# Tuning a nanobody against a bacterial response regulator

Our target was a response regulator from Betaproteobacteria.

Target sequence: MNLLFVEDDDDKAVRISEQIHKEFQTVTLVRSKSFDSALRNLVRNSKTIDGVILDMSMPNFDNSQEPPENFAGRDLLRQTKLRKIHKPTVVVTMLDLFGTPPAQLTLLELDQQLADEFAPSYLGIVYYSSAQESWKPALTDFIKKIQNYEDTDR

Starting nanobody, numbered sequentially along the chain: DVQLVESGGGSVQAGGSLRLSCAASGKTFSSYVYGWFRQAPGKEREGVAAGNSDGRFTYYADSVKGRFTVSLDNAENTVYLQMNSLKPEDTALYYCAALLWIDLDEYKPSDINYWGQGTQVTVSS

Predicted complex (target, then binder):
Amino acid sequence: MNLLFVEDDDDKAVRISEQIHKEFQTVTLVRSKSFDSALRNLVRNSKTIDGVILDMSMPNFDNSQEPPENFAGRDLLRQTKLRKIHKPTVVVTMLDLFGTPPAQLTLLELDQQLADEFAPSYLGIVYYSSAQESWKPALTDFIKKIQNYEDTDR
Amino acid sequence: DVQLVESGGGSVQAGGSLRLSCAASGKTFSSYVYGWFRQAPGKEREGVAAGNSDGRFTYYADSVKGRFTVSLDNAENTVYLQMNSLKPEDTALYYCAALLWIDLDEYKPSDINYWGQGTQVTVSS
Repeated sequence: MNLLFVEDDDDKAVRISEQIHKEFQTVTLVRSKSFDSALRNLVRNSKTIDGVILDMSMPNFDNSQEPPENFAGRDLLRQTKLRKIHKPTVVVTMLDLFGTPPAQLTLLELDQQLADEFAPSYLGIVYYSSAQESWKPALTDFIKKIQNYEDTDR
Repeated sequence: DVQLVESGGGSVQAGGSLRLSCAASGKTFSSYVYGWFRQAPGKEREGVAAGNSDGRFTYYADSVKGRFTVSLDNAENTVYLQMNSLKPEDTALYYCAALLWIDLDEYKPSDINYWGQGTQVTVSS
């Protein structure tokens, strides 16, 4: 099973990758660090990518000195929907608040928005903290769902 | 942890062929991406080729496309690099690496990897 892993933070990427390699014998990770790289991989390699692990915040381009875009992950999901690239997707984020008042979203509100717009391919959201272990079983459960996901848009 | 041991290096004339082998030990051989890197004297280590265990993703540097082939033998926990039509510019110390992921846009040694000790390839004109 081949997963596109969209994550620009190297420390987070290492920890997530180590958990996946620990729990799964047959999962291969293809990493993108930007919106552009992720979209290009999904378009070019749609037949070989089985699912997506997605961060919400990422830069538009690799090696950019600009700050990450706050909702780049949501924008990626919109672009894949427009292109009919329906891959099972789990979001893994270090944030529990998104945007700024008065338009700020909680983790639960973002999860509901993504589910409303992108089901059935959007599977859910995992809160990641380097100080906690609860993301490990949560991520493992979502990857098992990706393993059992049937792609009907072949 | 993965332990990696390269073999198959040597000297060959330009136009010749060599096959490098990388014996991997440790848990979960099939879950890593395996890659080959090389370092020529006075240059930085560069990515050469990479592949995953199911063969669905491969990467080749432009300088080796059509000449080099990466392959994995899951039964033998071994990674191969078949090098054909060798050129003097291919002279380098070749390293096997186990990668937590493949990054097609930034295939660099600074990514987190488990490394072998390297095997020398020398191509004379």

Nothing was measured in a lab: every structure and every effect described here was a computer prediction.

## Round 1: F57S

We began with F57S in the nanobody's CDR2, where the phenylalanine lay against target residues N2, V30, N45 and T48. The mutation was predicted to diminish binding, so the starting design remained our reference, the design to beat. Serine only grazed target N2, and two hydrogen bonds disappeared elsewhere. It was probably too small to cover this patch.

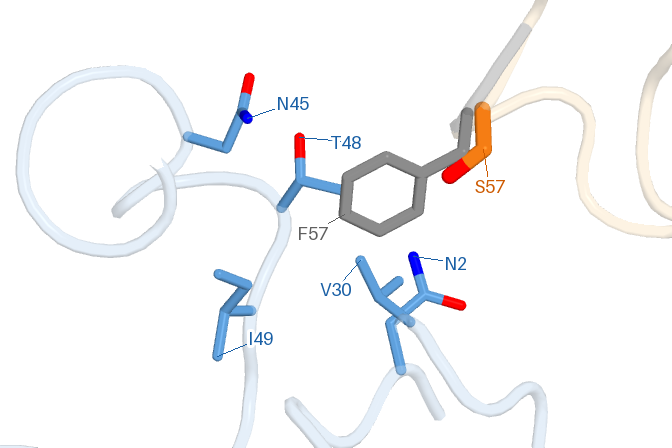
F57S near target N2, V30, N45 and T48, with the old side chain gray, the new one orange and target residues blue. Throughout, dashed lines are the polar contacts of just the one model drawn; a bond that most other predictions lack is treated as absent in the text.

## Round 2: D105Y

Next came D105Y in CDR3. The aspartate hydrogen-bonded to target S37 and formed a salt bridge with R40, but sat near the negative D62. The predicted effect was neutral, and the reference stood. Tyrosine leaned against target R40, perhaps making up for the lost polar bonds with surface contact and less repulsion at this position.

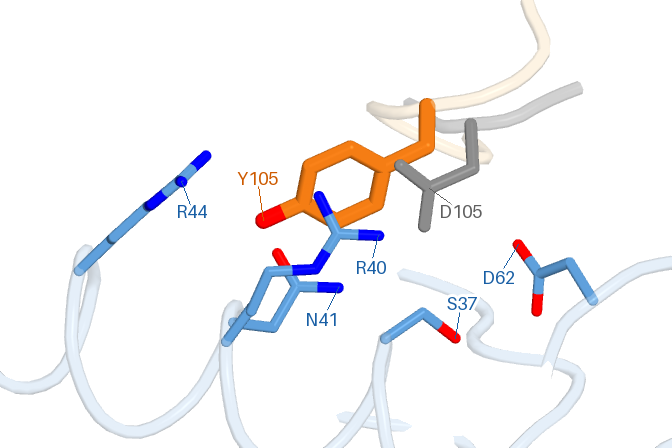
D105Y with target S37, R40 and D62.

## Round 3: I102L

I102L changed a CDR3 residue that made backbone-to-backbone hydrogen bonds with target L29 and R31 and touched V30. It was predicted to boost binding and became the new reference. Leucine kept the backbone bonds but lost the V30 contact, while binder Y32 eased away from target H21. Those contacts did not explain the gain.

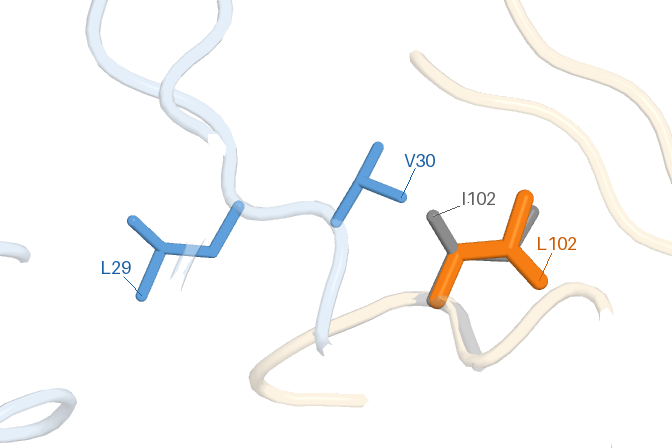
I102L beside target L29 and V30.

## Round 4: F57S

F57S returned on the new reference, where the ring still covered target N2, V30, N45 and T48. It was predicted to be deleterious and was dropped. This time serine hydrogen-bonded to target N2, while binder D54 lost its own bond to that residue. A new polar contact apparently could not replace the ring.

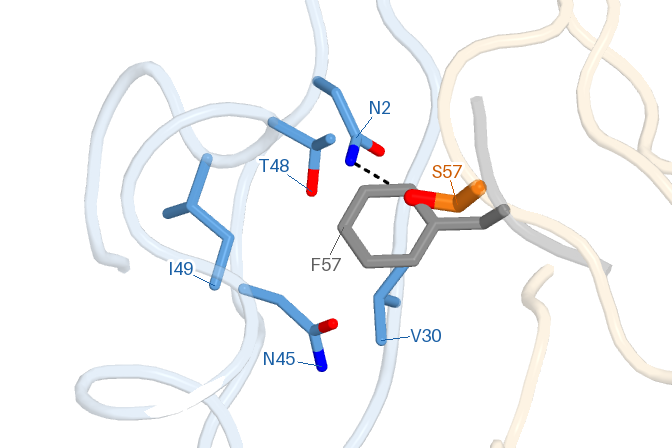
F57S among target N2, V30, N45 and T48.

## Round 5: S30T

Over in CDR1, S30T altered a serine that hydrogen-bonded to the backbone of target Q25. Predicted binding was essentially unchanged, so serine stayed. Threonine made the same bond, presumably because it offered a hydroxyl too.

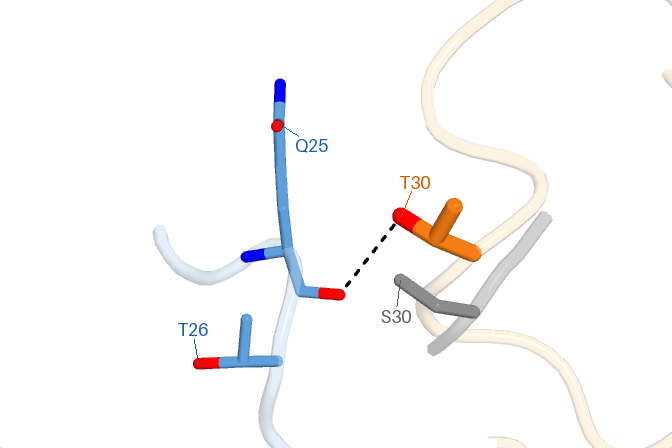
S30T beside target Q25 and T26.

## Round 6: L102W

L102W put a large ring where the binder's backbone paired with target L29 and R31. This was predicted to diminish binding, and leucine was retained. The pairing survived, but binder S30, L100 and D105 lost contacts with target Q25, S17 and S37, respectively. The extra bulk may have shifted how the loops sat.

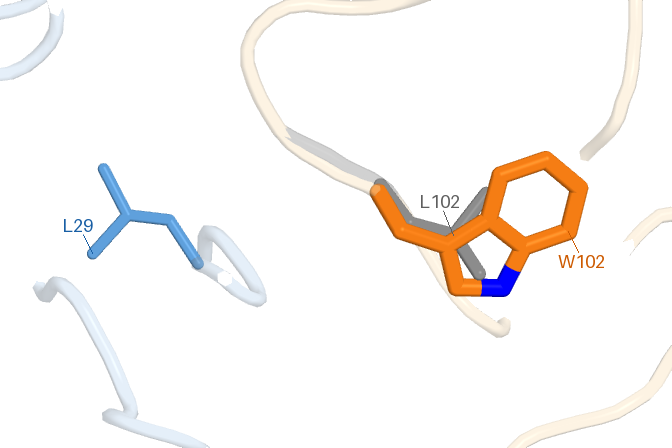
L102W next to target L29.

## Round 7: L100G

L100G removed a CDR3 side chain resting on V14, S17 and H21 of a target helix. The change came out neutral for predicted binding and was not kept. Glycine preserved the backbone hydrogen bond to target H21, and binder Y32 gained contact with that histidine, possibly offsetting the loss.

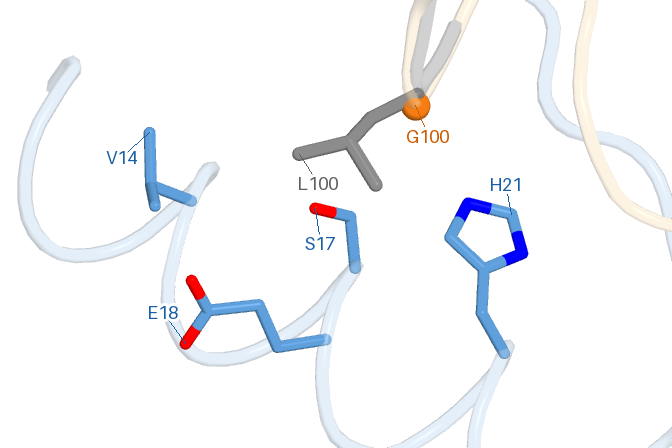
L100G facing target V14, S17, E18 and H21.

## Round 8: Y32L

Back in CDR1, Y32L replaced a tyrosine that only brushed target H21. Binding was predicted to stay about the same, leaving the reference in place. Leucine did settle against the histidine, so closer contact there seemed to offer little by itself.

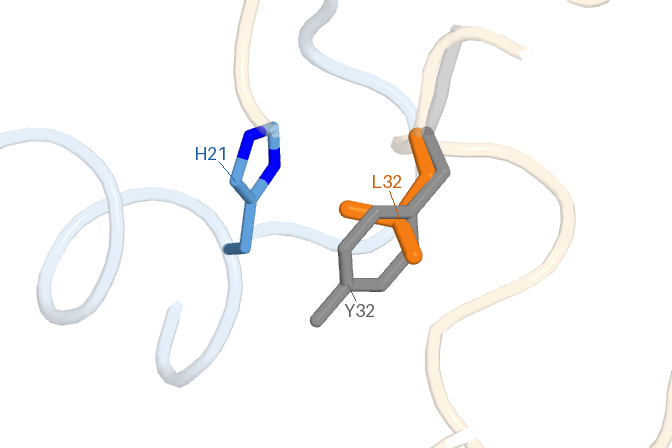
Y32L beside target H21.

## Round 9: D111E

D111E lengthened an acidic CDR3 residue in marginal contact with target K33. The prediction was neutral, and aspartate remained. Glutamate found no consistent partner on the target, suggesting that this position was too peripheral for the extra reach to matter.

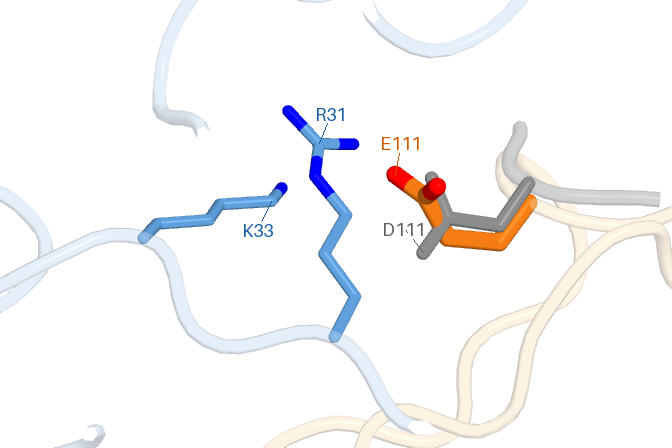
D111E with target R31 and K33.

## Round 10: F57W

F57W enlarged the ring lying over target N2, V30, N45 and T48. It was predicted to be deleterious, so phenylalanine stayed. Yet tryptophan kept all those neighbors and added target I49, while binder N52 gained a hydrogen bond to target T28. The contacts left the loss unexplained, although the larger ring may have fitted less comfortably.

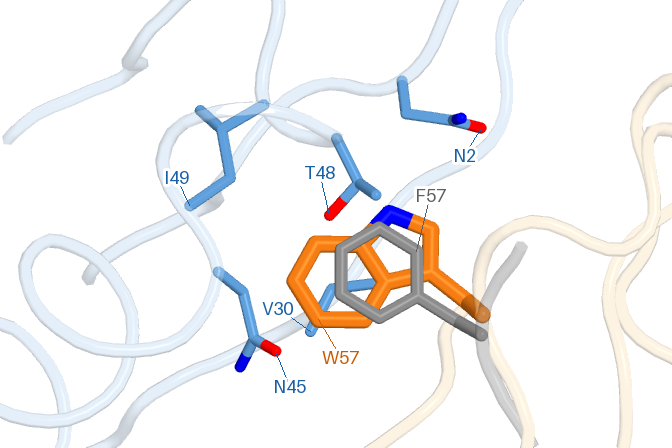
F57W among target N2, V30, N45, T48 and I49.

## Round 11: F57Q

F57Q offered a flexible, polar side chain to the same target patch of N2, V30, N45 and T48. Predicted binding diminished, and the mutation was set aside. Glutamine touched V30 and hydrogen-bonded to T48, but binder N52 and D54 both lost their bonds to target N2. Taken together, the substitutions suggested a site suited to a hydrophobic ring of phenylalanine's size.

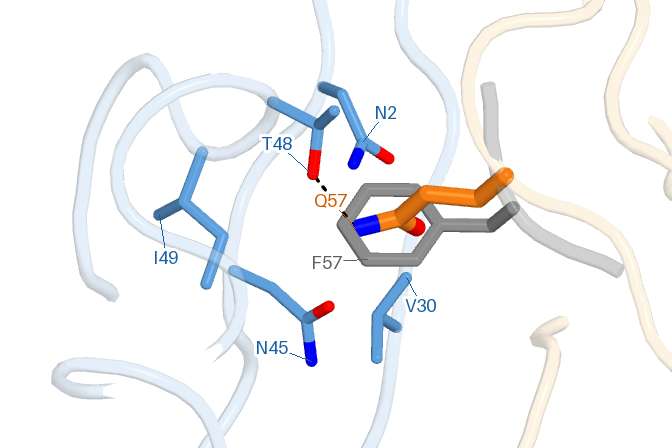
F57Q near target N2, V30, N45 and T48.

## Round 12: R56H

One residue earlier in CDR2, R56H replaced an arginine that lay against target T48 and formed a salt bridge with D50. The swap was predicted to be neutral and was not carried forward. Histidine kept only the T48 contact, which implied that the salt bridge contributed little.

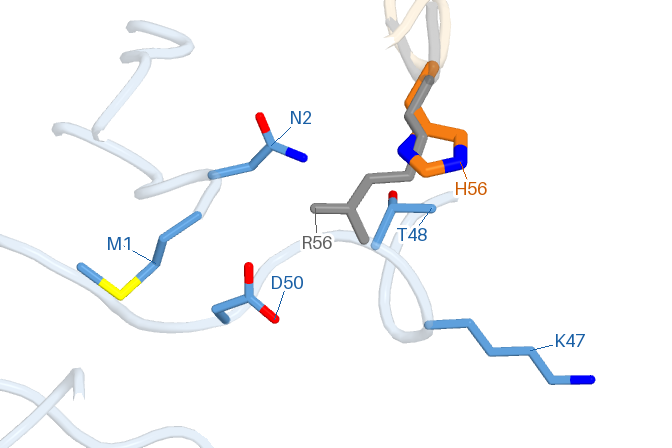
R56H with target K47, T48 and D50.

## Round 13: Y34R

Y34R introduced a positive charge at a CDR1 position with no persistent contact with the target. It was predicted to be beneficial and joined I102L in the reference.

Arginine made no lasting contact either. Elsewhere, binder Y32 met target H21, binder N52 hydrogen-bonded to target T28, and binder F57 reached target I49, while binder E106 lost its salt bridge to target K33. The effect was probably indirect, perhaps through loop positioning.

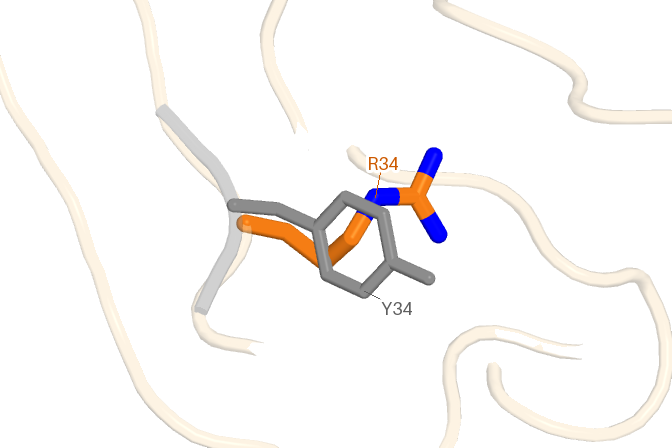
Y34R, with no target residue close enough to be drawn.

## Round 14: N113Q

N113Q lengthened a CDR3 amide that had no regular partner on the target. The mutation was predicted to boost binding, and the reference took it on. Glutamine just skimmed target V14 and E18. Binder S31 gained a backbone hydrogen bond to target T28, and binder E106 regained its salt bridge, although the previous round's new N52 and F57 contacts disappeared. Both the longer reach and this rearrangement could have contributed.

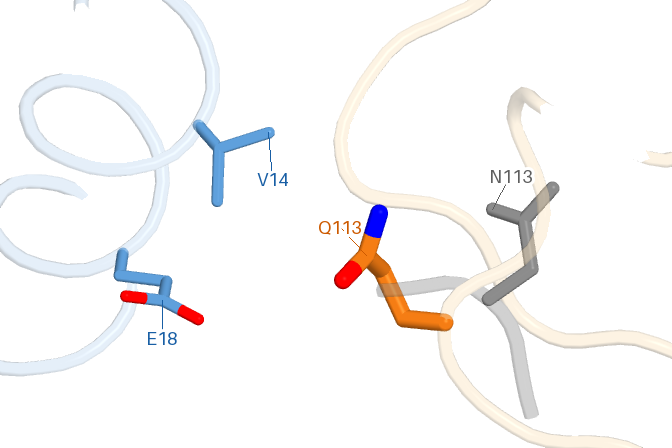
N113Q near target V14 and E18.

## Round 15: S30T

S30T came up again, with the serine now making a second hydrogen bond to target Q25 alongside the one to its backbone. Predicted binding hardly moved, so serine was kept. Threonine made only glancing contact with Q25, and binder S31 lost its bond to target T28, suggesting that these bonds were dispensable.

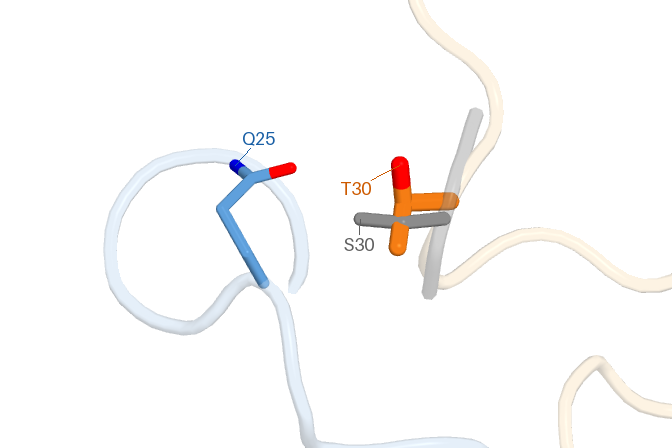
S30T next to target Q25.

## What this target wanted

The best design carried I102L, Y34R and N113Q. It was predicted to bind far better than the starting nanobody, and its interface was modelled with confidence.

Final sequence: DVQLVESGGGSVQAGGSLRLSCAASGKTFSSYVRGWFRQAPGKEREGVAAGNSDGRFTYYADSVKGRFTVSLDNAENTVYLQMNSLKPEDTALYYCAALLWLDLDEYKPSDIQYWGQGTQVTVSS

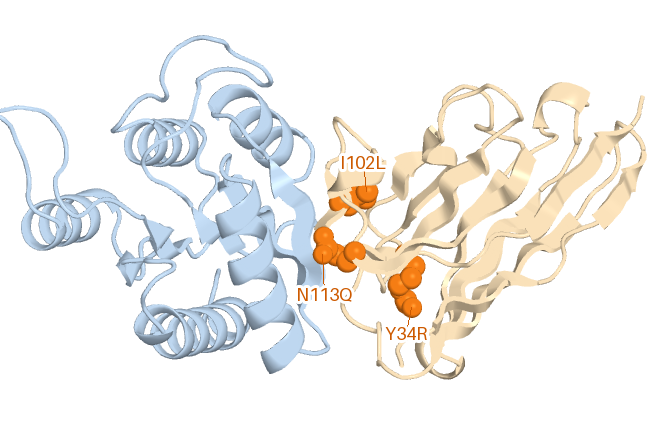
The final complex, with the target pale blue, the binder pale orange and the side chains that differ from the start as orange spheres.

So what did the predictions favor? The clearest preference was for phenylalanine at binder position 57, covering target N2, V30, N45 and T48. At binder position 102, whose backbone paired with the target strand at L29 and R31, leucine beat both isoleucine and tryptophan. Binder W101 spanned that strand and the neighboring helix, and binder N52 and D54 hydrogen-bonded to target N2, but these residues were never varied.

Outside this core, the predictions favored arginine at binder position 34 and glutamine at 113, despite little or no direct contact. They were indifferent to the substitutions tried at binder positions 30, 32, 56, 100, 105 and 111, even those that removed salt bridges.

The choices to avoid, by these predictions, were small or polar side chains at 57 and tryptophan at either 57 or 102. At those two positions, a good fit appeared to matter more than added bulk or a longer list of contacts.